Antibody Fv variants against the saposin B-type domain of barley phytepsin

The starting design was an antibody Fv that sat against a helical face of the saposin B-type domain of phytepsin, from Hordeum vulgare, and reached onto an adjoining loop. All structures and outcomes described here were computed, and none was checked by experiment.

Target sequence: VVSQECKTIVSQYGQQILDLLLAETQPKKICSQVGLCTFDGTRGVSAGIRSVVDDEPVKSNGLRADPMCSACEMAVVWMQNQLAQNKTQDLILDYVNQLCNRLPSP

Starting design: VH: EVQLVQSGAEVKKPGESLKISCKGSGYDFTDGFIGWVRQMPGKGLEWMGLIIPLWDYTEYSPSFQGQVTISADKSITTAYLQWSSLKASDTAMYYCARRGAGGGEGGDSWGQGTLVTVSS VL: DIVMTQTPLSSPVTLGQPASISCRSSQSLLNSDGKNYLSWLQQRPGQPPRLLIYEASNRASGVPDRFSGSGAGTDFTLKISRVEAEDVGVYYCMQEVYFLATFGGGTKVEIK

This is the structural model for those sequences.
């Protein structure tokens, strides 16, 4: 996860993510709903249709390593925590953008 | 109140494995990260790395990359530091420290330390 | 990586006199939010570290007002206006501009 992807998520998707949180969308689904993560086939739906028992013990997935998906999931958690503190939407967006600057730059 | 409680002191021999723990309470374990700090006898503090528990994402300081493994179990709000093969030079005090996402005083929660002694 | 350089390594001080510790970073610690992400920690003998100052100049809860932090950018100072016996220990600066922090080398404060 890098600072630039984080800032892009906040600037381009931040309001959409906040709207989904306020509409009580499950936080785990928000990033797939905005198109930045692949929800069903990516994580563990036994992706790939391989044999199933002990399902893919080796195939933890590269989609968790996708910088845009990872950045989105981080932003959702940060925004959700700020909403729990009754912060206004504008303050939340500014706050999360500032946190993005604390992530490593390439 | 935020509390980080570490596992007890360990006396080990070179070549043995070890996993020490840091249990957090009093905060949302998925908010922010847990870092591990080494202090060799008579020496200063060194960040070893951190984990962001929500994603099981770890980042290591360059000198510790490949030397230890940091992990977490969210279901019991516990972070871990582990070695596959200890060396005598791993003798040190190890602290965990918690940082909230929000900044401010967020880096002020420290565990009590776990003394690891590795000797023949 | 951000390198933190502390001076002096040792600061023997007469009880009741001031102490001053310098910390210099290899990069600016000023974030785009206008805050300098520099903390000062105190480690008393036999204890874990404890936060004294965050964001360069803010005292943490419970820290006496004889401790003050100042500076910006790459140069920072911790001052103890009148050293007391309980101030003996090692003091570290720590950058937190990035989540993976780095420490200065430490300054031992002792009563001479």
């Amino acid at each position: 996860v890098v600072s630039q992807e984080c800032k892009t998520i906040v600037s381009q998707y931040g309001q959409q993510i906040l709207d989904l949180l306020l509409a009580e969308t499950q936080p785990k689904k928000i990033c797939s709903q905005v198109g930045l993560c692949t929800f069903d086939g990516t994580r563990g739906v036994s992706a790939g249709i391989r044999s199933v028992v002990d399902d893919e013990p080796v195939k933890s997935n590269g989609l968790r390593a996708d910088p845009m998906c990872s950045a989105c999931e981080m932003a959702v958690v940060w925004m959700q925590n700020q909403l729990a503190q009754n912060k206004t939407q504008d303050l939340i967006l500014d706050y999360v953008n500032q946190l993005c600057n604390r992530l490593p730059s390439p | 109140e935020v509390q980080l409680v570490q596992s007890g002191a360990e006396v080990k021999k070179p070549g043995e494995s070890l996993k020490i723990s840091c249990k957090g309470s009093g905060y949302d374990f998925t908010d922010g990260f847990i870092g591990w700090v080494r202090q060799m006898p008579g020496k200063g503090l060194e960040w070893m790395g951190l984990i962001i528990p929500l994603w099981d994402y770890t980042e290591y300081s360059p000198s510790f990359q490949g030397q230890v493994t940091i992990s977490a179990d969210k279901s019991i709000t516990t972070a871990y530091l582990q070695w596959s093969s200890l060396k005598a030079s791993d003798t040190a005090m190890y602290y965990c420290a918690r940082r909230g996402a929000g900044g401010g005083e967020g880096g002020d929660s420290w565990g009590q330390g776990t003394l690891v002694t590795v000797s023949s | 990586d951000i390198v933190m350089t502390q001076t002096p390594l040792s600061s023997p001080v007469t009880l009741g006199q001031p102490a001053s510790i310098s910390c210099r970073s290899s990069q600016s610690l000023l974030n785009s939010d206008g805050k300098n992400y520099l903390s000062w920690l105190q480690q008393r003998p036999g204890q874990p570290p404890r936060l004294l100052i965050y964001e360069a100049s803010n005292r943490a809860s419970g820290v006496p007002d004889r401790f003050s932090g100042s500076g910006a950018g790459t140069d920072f100072t911790l001052k103890i206006s009148r050293v007391e016996a309980e101030d003996v220990g090692v003091y570290y600066c720590m950058q937190e501009v990035y989540f993976l922090a780095t420490f200065g080398g430490g300054t031992k404060v002792e009563i001479k």

Heavy- and light-chain residues carry the prefixes H: and L:, and target residues carry none. Numbering is sequential along each chain, without an antibody scheme.

In CDR-H2, H:Leu54 lay against Val77, H:Trp55 against Met74 and H:Glu59 against Pro104. In CDR-H3, H:Ala101 met Trp78, H:Gly102 made a backbone hydrogen bond to Tyr95, and H:Arg99 held its positive charge near that of Arg102. In CDR-L1, L:Ser32 hydrogen-bonded to Gln98 and Asn101. CDR-L3 gathered around Arg102 through L:Glu96, L:Tyr98 and L:Phe99. Each variant was built on and compared with the best design so far, called the reference.

The first variant was L:p.Asp33Gln + L:p.Tyr37Ser, in CDR-L1, where the aspartate had rested on Gln98 and the tyrosine on Arg102. It was expected to be a much stronger binder and became the reference. L:Gln33 stayed on Gln98, while L:Ser37 had no stable target contact. Arg102 gained a backbone hydrogen bond with H:Ala101 and was no longer close to H:Arg99. Removing the ring may have let Arg102 settle against CDR-H3, although neither substitution was tried alone.

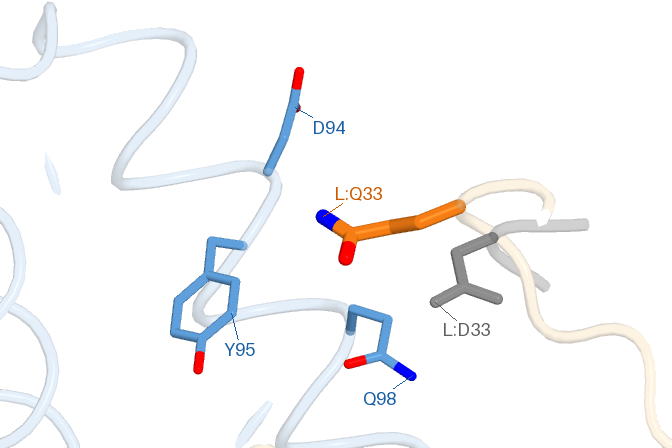
L:p.Asp33Gln beside Asp94, Tyr95 and Gln98, with the old side chain gray, the new one orange and target residues blue. These views use one predicted model apiece and draw its polar contacts as dashes; the text follows the consensus of the predictions, so the two can differ.

In L:p.Gln33Phe + L:p.Phe99Trp, larger residues replaced the glutamine on Gln98 and the phenylalanine that touched Trp78, Arg102 and Leu103 and bonded backbone to backbone with Arg102. The pair was predicted to weaken binding greatly. No reliable pose emerged, so crowding by the bigger rings was only a possible explanation.

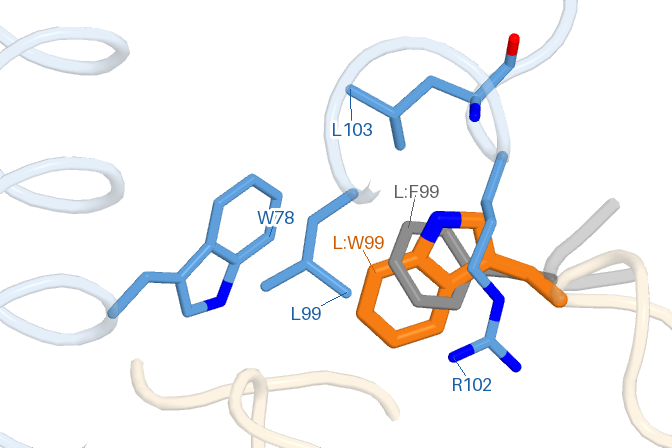
L:p.Phe99Trp with Trp78, Leu99, Arg102 and Leu103.

H:p.Gly102Arg changed a CDR-H3 glycine that, in the reference, only grazed Tyr95, Leu99 and Arg102. It was predicted to be very harmful. The Fv could not be placed with confidence, but a long, positive side chain plausibly suited neither the hydrophobic patch nor the target's nearby arginine.

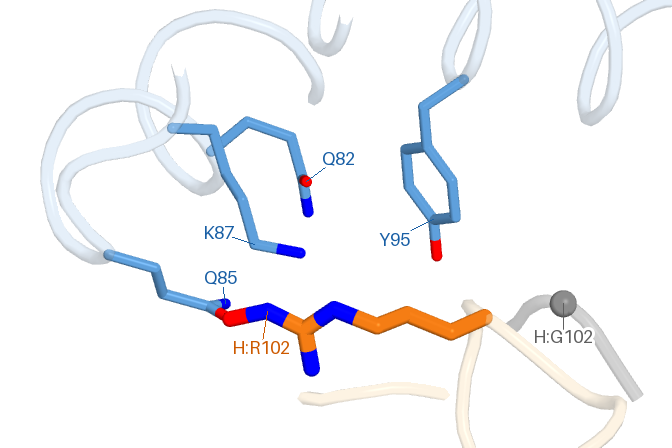
H:p.Gly102Arg with Gln82, Gln85, Lys87 and Tyr95, the old binder laid onto the new pose.

H:p.Ala101Thr + L:p.Gln33Asn altered the alanine that touched Trp78 and had a backbone bond to Arg102, along with the glutamine on Gln98. Predicted binding was about unchanged, and the reference stayed. H:Thr101 kept the backbone bond, hydrogen-bonded to Tyr95 and met Leu99, while L:Asn33 bonded to Gln98. The pose shifted, engaging H:Trp55 further but breaking the bond between L:Glu96 and Arg102, so gains and losses may have cancelled.

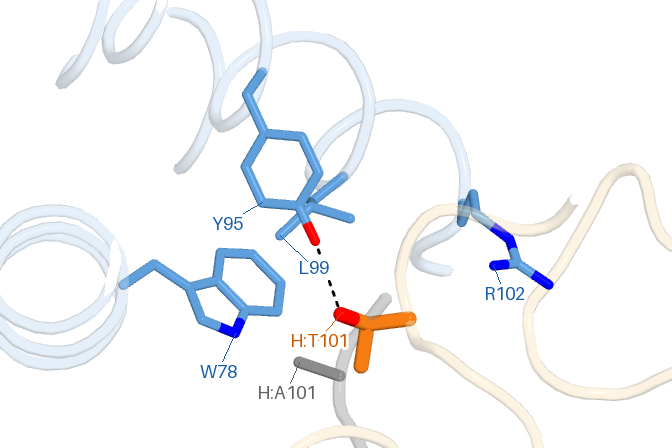
H:p.Ala101Thr among Trp78, Tyr95, Leu99 and Arg102.

H:p.Gly102Val returned to the glycine lying loosely by Tyr95, Leu99 and Arg102. The modelled interface improved, and the valine was carried forward. It packed against Tyr95, while H:Leu54 gained Trp78 and Asn81, H:Trp55 reached Val1, and H:Ala101 left Trp78. A compact, nonpolar side chain probably covered the tyrosine ring as glycine could not, without arginine's length or charge.

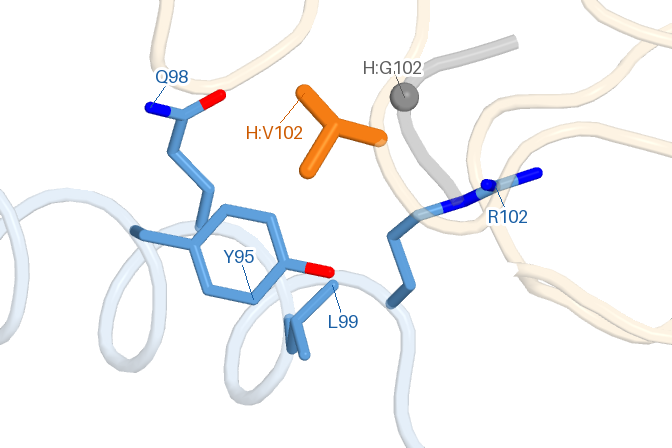
H:p.Gly102Val with Tyr95, Gln98, Leu99 and Arg102, the old binder overlaid on the new pose.

H:p.Trp55Ile + H:p.Gly103Pro + L:p.Ser32Asp spanned three loops. The tryptophan had touched Val1 and Met74, the glycine had brushed Arg102, and the serine had hydrogen-bonded to Asn101. The combination was predicted to strengthen binding and became the reference. H:Ile55 lay across Met74, Val77 and Trp78, the last of which H:Leu54 released. H:Pro103 pressed on Arg102, and L:Asp32 kept the Asn101 bond. Isoleucine may have fitted the helix better and proline may have stiffened CDR-H3, but their contributions could not be separated.

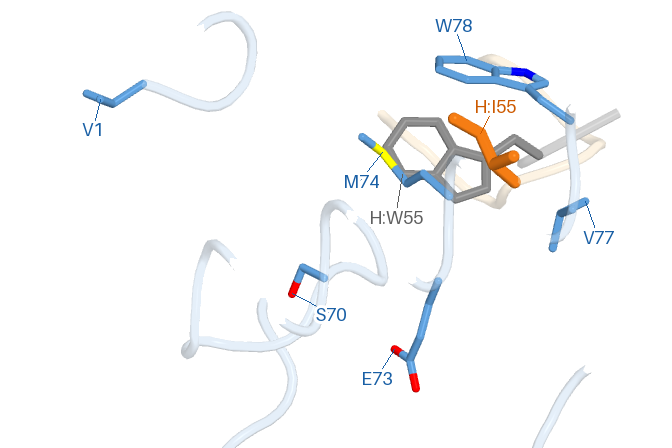
H:p.Trp55Ile with Val1, Met74, Val77, Trp78 and neighbors.

H:p.Val102Gly removed the side chain resting on Tyr95. This variant was expected to be a much weaker binder. Glycine hardly reached the tyrosine, and the pose moved: H:Ile55 traded Met74 and Val77 for Val1 and Ser70, and H:Leu54 traded Asn81 for Glu73. The valine therefore seemed to help hold CDR-H2 in register as well.

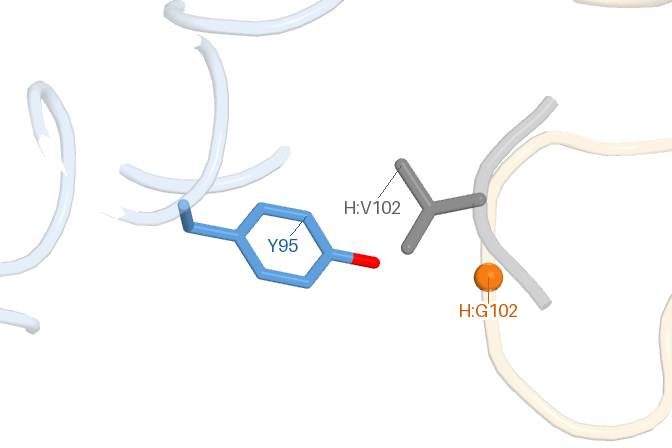
H:p.Val102Gly beside Tyr95, the old binder laid onto the new pose.

H:p.Ile55Val + L:p.Ser32Asp's site were revisited in H:p.Ile55Val + L:p.Asp32His, which shortened the residue on Met74, Val77 and Trp78 and replaced the partner of Asn101. The modelled interface deteriorated sharply. With no dependable pose, the contacts could not show which substitution was responsible.

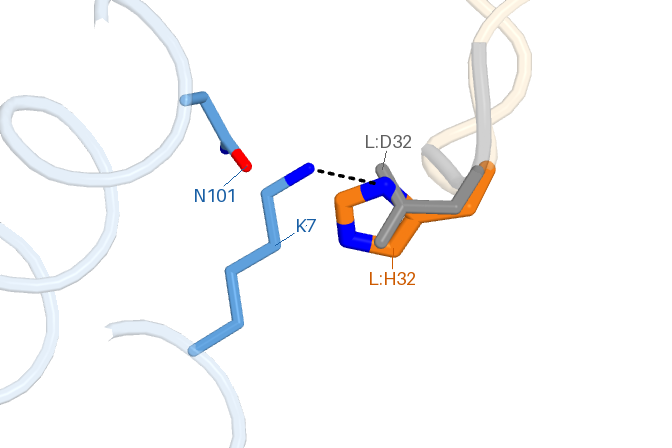
L:p.Asp32His with Lys7 and Asn101, the old binder overlaid on the new pose.

H:p.Ile55Trp + H:p.Pro103Ser changed the same helix-facing isoleucine and the proline on Arg102. A large weakening of binding was predicted. H:Trp55 spread over Val1, Gly48, Ile49, Met74, Trp78 and Leu103 and bonded to the Ile49 backbone, but lost Val77, while H:Ser103 scarcely met Arg102. Broader contact apparently could not replace the fit of isoleucine, proline or both.

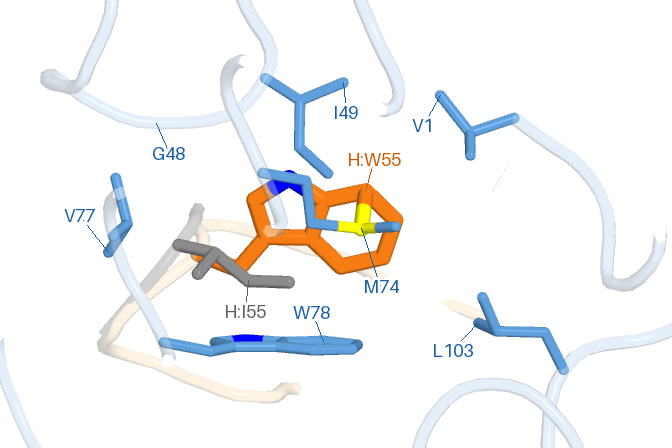
H:p.Ile55Trp with Val1, Gly48, Ile49, Met74, Val77, Trp78 and Leu103.

H:p.Pro103Tyr + L:p.Glu96Trp put aromatic rings in place of the proline against Arg102 and the glutamate that had a backbone bond to it. Together they were predicted to be very harmful. Both rings touched Arg102, but its backbone hydrogen bonds with H:Gly100, H:Ala101 and L:Tyr98 vanished along with the glutamate's. The added bulk probably disrupted the polar pocket around the arginine.

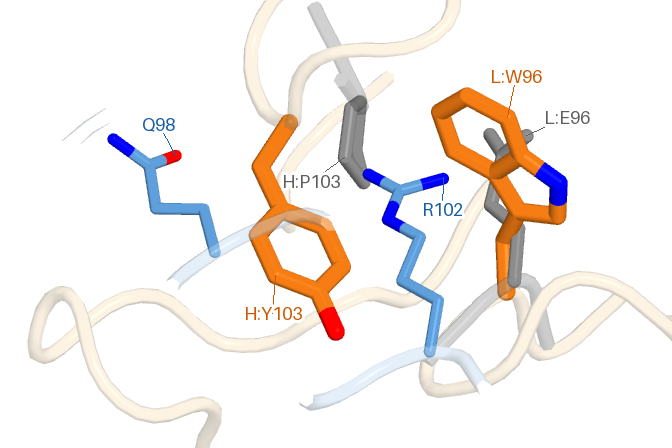
H:p.Pro103Tyr + L:p.Glu96Trp beside Gln98 and Arg102.

In H:p.Asp56Asn + L:p.Tyr98Leu, the original aspartate had only skimmed Gly62, whereas the tyrosine had lain against Arg102 and made a backbone bond to it. Much weaker binding was expected. H:Asn56 remained marginal, and L:Leu98 drifted to faint contact with Pro104, Ser105 and Pro106. In the shifted pose, H:Asp28 and H:Thr30 bonded to Asn81 while H:Ile55 left Val77 and Trp78. Losing the tyrosine seemed the likelier cause, given its central position.

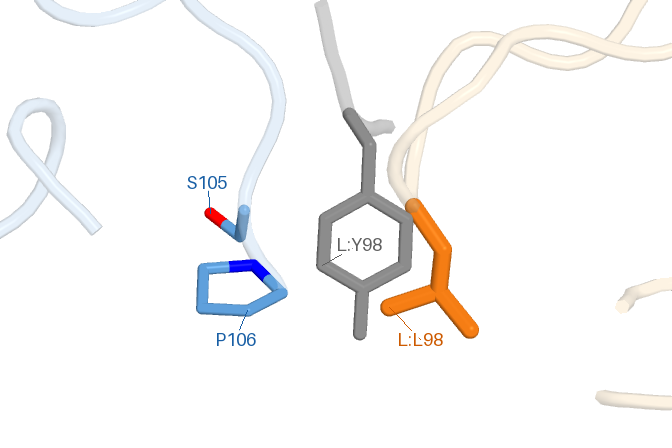
L:p.Tyr98Leu with Ser105 and Pro106, the old binder laid onto the new pose.

H:p.Leu54His placed a polar ring where leucine had touched Val77 and Asn81. It was predicted to be harmless but no real gain, and was not kept. H:His54 hydrogen-bonded to Trp78 and H:Thr30 picked up Asn81, while H:Gly100 lost its bond to Arg102 and L:Phe99 left Leu99. The new polar contacts may have roughly repaid those losses.

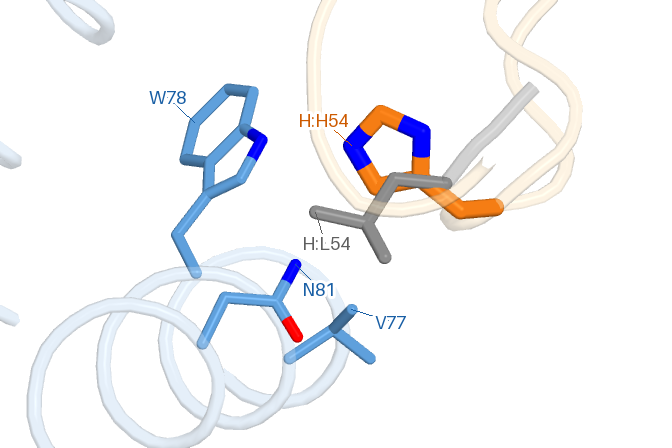
H:p.Leu54His beside Val77, Trp78 and Asn81.

H:p.Phe33Tyr + L:p.Val97Glu + L:p.Phe99Asp changed two residues at the fringe of Arg102 and the CDR-L3 phenylalanine that covered Leu99, Arg102 and Leu103. The modelled interface deteriorated. H:Tyr33 bonded to the Arg102 backbone and touched Leu103, but L:Asp99 now made its backbone bond with Ser105, which L:Glu97 just brushed. The pose shifted, and H:Ile55 came off Val77 and Trp78. A carboxylate was probably a poor replacement for a ring lying on leucines.

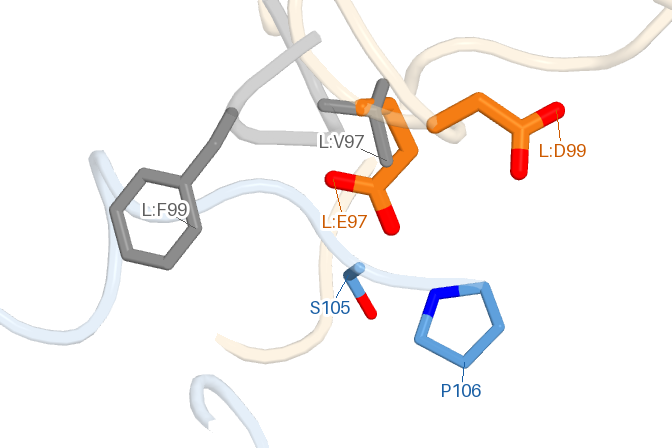
L:p.Phe99Asp + L:p.Val97Glu with Ser105 and Pro106, the old binder overlaid on the new pose.

H:p.Asp56Lys reversed the charge of the CDR-H2 residue that skimmed Gly62. Expected binding stayed about level, leaving the reference in place. H:Lys56 formed a salt bridge with Asp55, bonded to the Asp54 backbone and touched Glu56 and Pro57, while H:Glu105 bonded to Tyr95. These additions did not explain the flat result, though exposed ion pairs often contribute little.

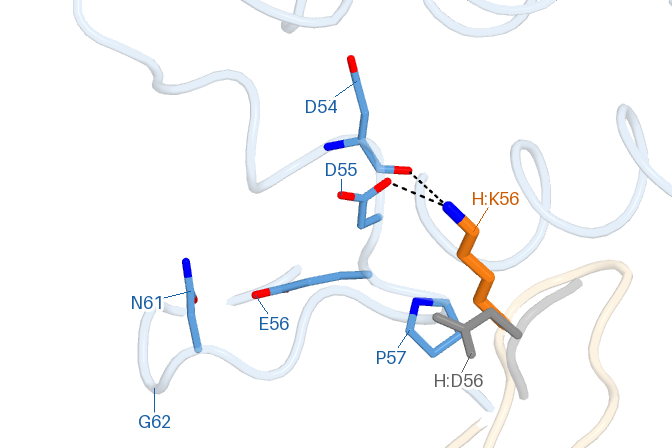
H:p.Asp56Lys with Asp54, Asp55, Glu56, Pro57, Asn61 and Gly62.

H:p.Phe33Trp + H:p.Glu59Ile + L:p.Asp32Tyr replaced a phenylalanine grazing Arg102, the glutamate on Pro104 and the aspartate bonded to Asn101. The set was predicted to weaken binding severely. It added bulk and removed two negative charges, but the pose was too uncertain to assign a cause.

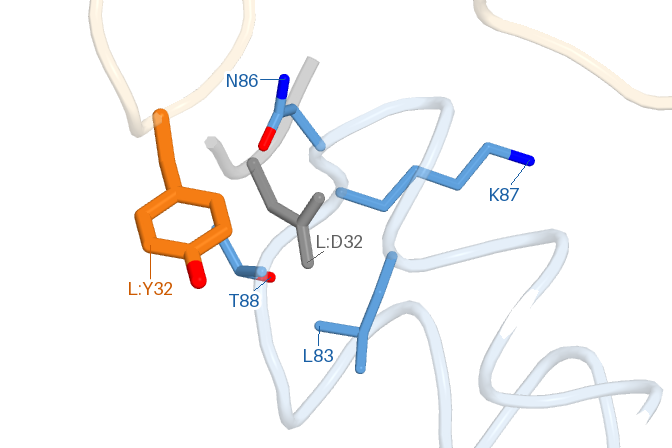
L:p.Asp32Tyr with Leu83, Asn86, Lys87 and Thr88, the old binder laid onto the new pose.

H:p.Leu54Val + H:p.Pro103Gly + L:p.Glu96Asp trimmed the leucine on Val77 and Asn81 and two partners of Arg102. The result was expected to be a weaker binder. L:Asp96 kept the backbone bond and added a salt bridge to Arg102, but H:Val54 hardly reached the helix and H:Gly103 hardly reached the arginine. The lost packing probably outweighed the new ion pair.

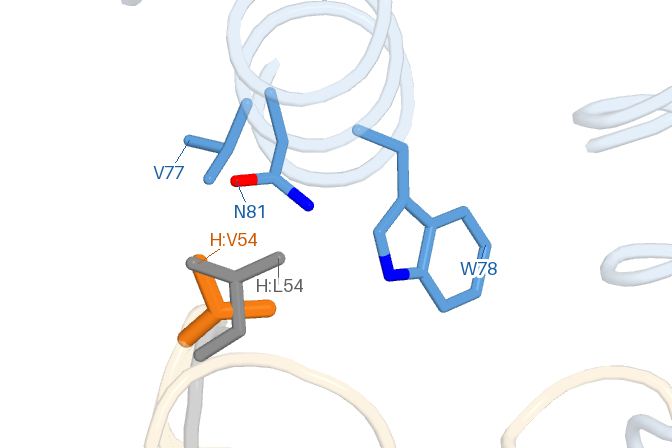
H:p.Leu54Val beside Val77, Trp78 and Asn81.

H:p.Pro103Asp + L:p.Gln33Ser exchanged the proline on Arg102 and the glutamine on Gln98 for small polar residues. This was predicted to be harmful. L:Ser33 hydrogen-bonded to Gln98, but H:Asp103 made little contact with Arg102 despite its opposite charge, and L:Tyr98 lost its backbone bond there. Proline's shape seemed to matter more than charge at this position.

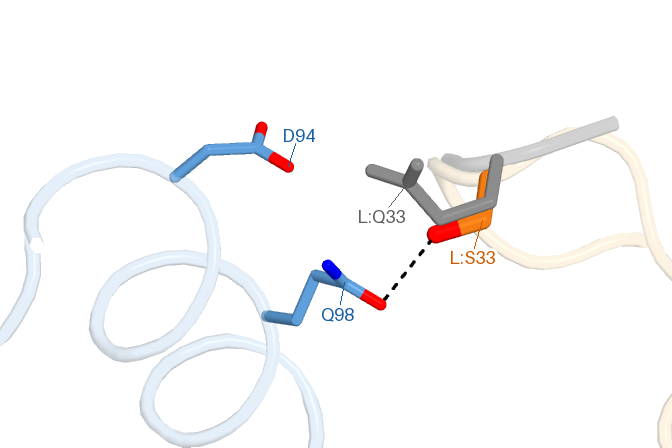
L:p.Gln33Ser beside Asp94 and Gln98.

H:p.Ala101Leu + L:p.Glu96Asp changed two residues that each had a backbone hydrogen bond to Arg102. The pair was predicted to be helpful and became the reference. Both bonds persisted, although that of L:Tyr98 was lost. H:Leu101 reached Leu99, and L:Asp96 again formed the salt bridge with Arg102. Hydrophobic contact and charge pairing may both have helped, this time with H:Leu54 and H:Pro103 intact.

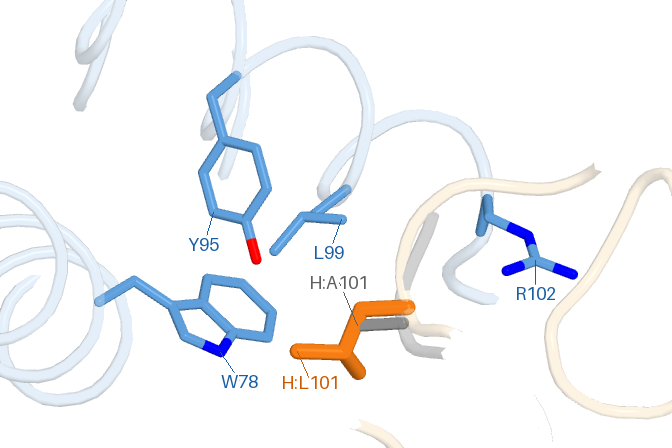
H:p.Ala101Leu among Trp78, Tyr95, Leu99 and Arg102.

H:p.Glu59Val + L:p.Asp32Tyr + L:p.Tyr98Gln altered the residues on Pro104, Asn101 and Arg102, respectively. Binding was predicted to weaken. H:Val59 still met Pro104, but L:Tyr32 touched Asn101 without a hydrogen bond and L:Gln98 only grazed Arg102. Those losses plausibly outweighed new bonds from H:Tyr57 to the Val1 backbone and from L:Gln33 to the target's Gln98.

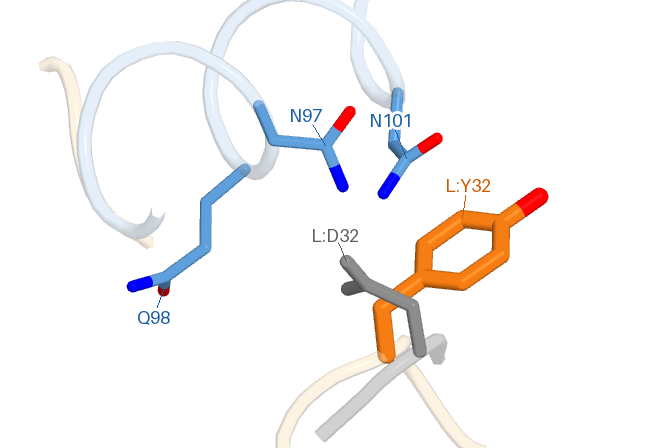
L:p.Asp32Tyr beside Asn97, Gln98 and Asn101.

The best design overall was the reference completed by H:p.Ala101Leu + L:p.Glu96Asp. It also carried H:p.Trp55Ile + H:p.Gly102Val + H:p.Gly103Pro + L:p.Ser32Asp + L:p.Asp33Gln + L:p.Tyr37Ser. It was expected to be a much stronger binder than the start, and its interface was modelled with confidence, even though H:Arg99 again lay near Arg102.

Best design: VH: EVQLVQSGAEVKKPGESLKISCKGSGYDFTDGFIGWVRQMPGKGLEWMGLIIPLIDYTEYSPSFQGQVTISADKSITTAYLQWSSLKASDTAMYYCARRGLVPGEGGDSWGQGTLVTVSS VL: DIVMTQTPLSSPVTLGQPASISCRSSQSLLNDQGKNSLSWLQQRPGQPPRLLIYEASNRASGVPDRFSGSGAGTDFTLKISRVEAEDVGVYYCMQDVYFLATFGGGTKVEIK

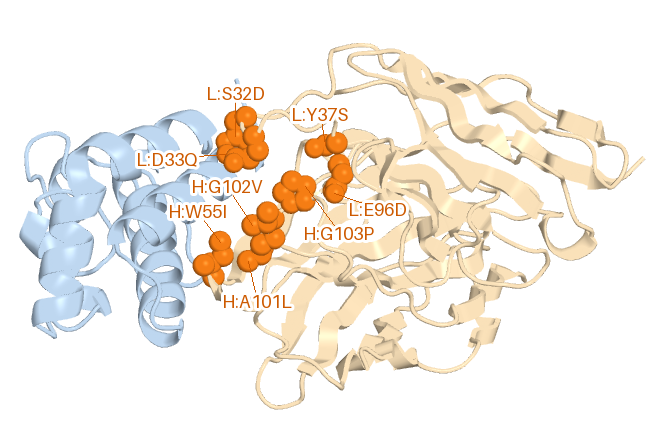
The whole final complex, with the target pale blue, the binder pale orange and side chains that differ from the start as orange spheres.

The predictions favored a binder built around the target's Arg102. That meant backbone hydrogen bonds from H:Gly100, H:Leu101, L:Val97 and L:Phe99, a short acid at L:96, proline at H:103, and the rings of L:Tyr98 and L:Phe99 alongside. They also favored medium-sized aliphatic residues on the helices: H:Ile55 on Met74, Val77 and Trp78, H:Leu101 on Leu99, and H:Val102 on Tyr95. Only the valine's benefit was isolated by single substitutions. Polar residues at L:32 and L:33 suited Asn101 and Gln98, with a small residue at L:37, while histidine at H:54 and lysine at H:56 were tolerated without gain.

The predictions disfavored glycine or arginine at H:102. On the less direct evidence of combined substitutions, they also argued against replacing H:Pro103, L:Tyr98 or L:Phe99, and against rings at L:32, L:33 or L:96. Extra contacts elsewhere did not make up for loosening the modelled fit around Arg102.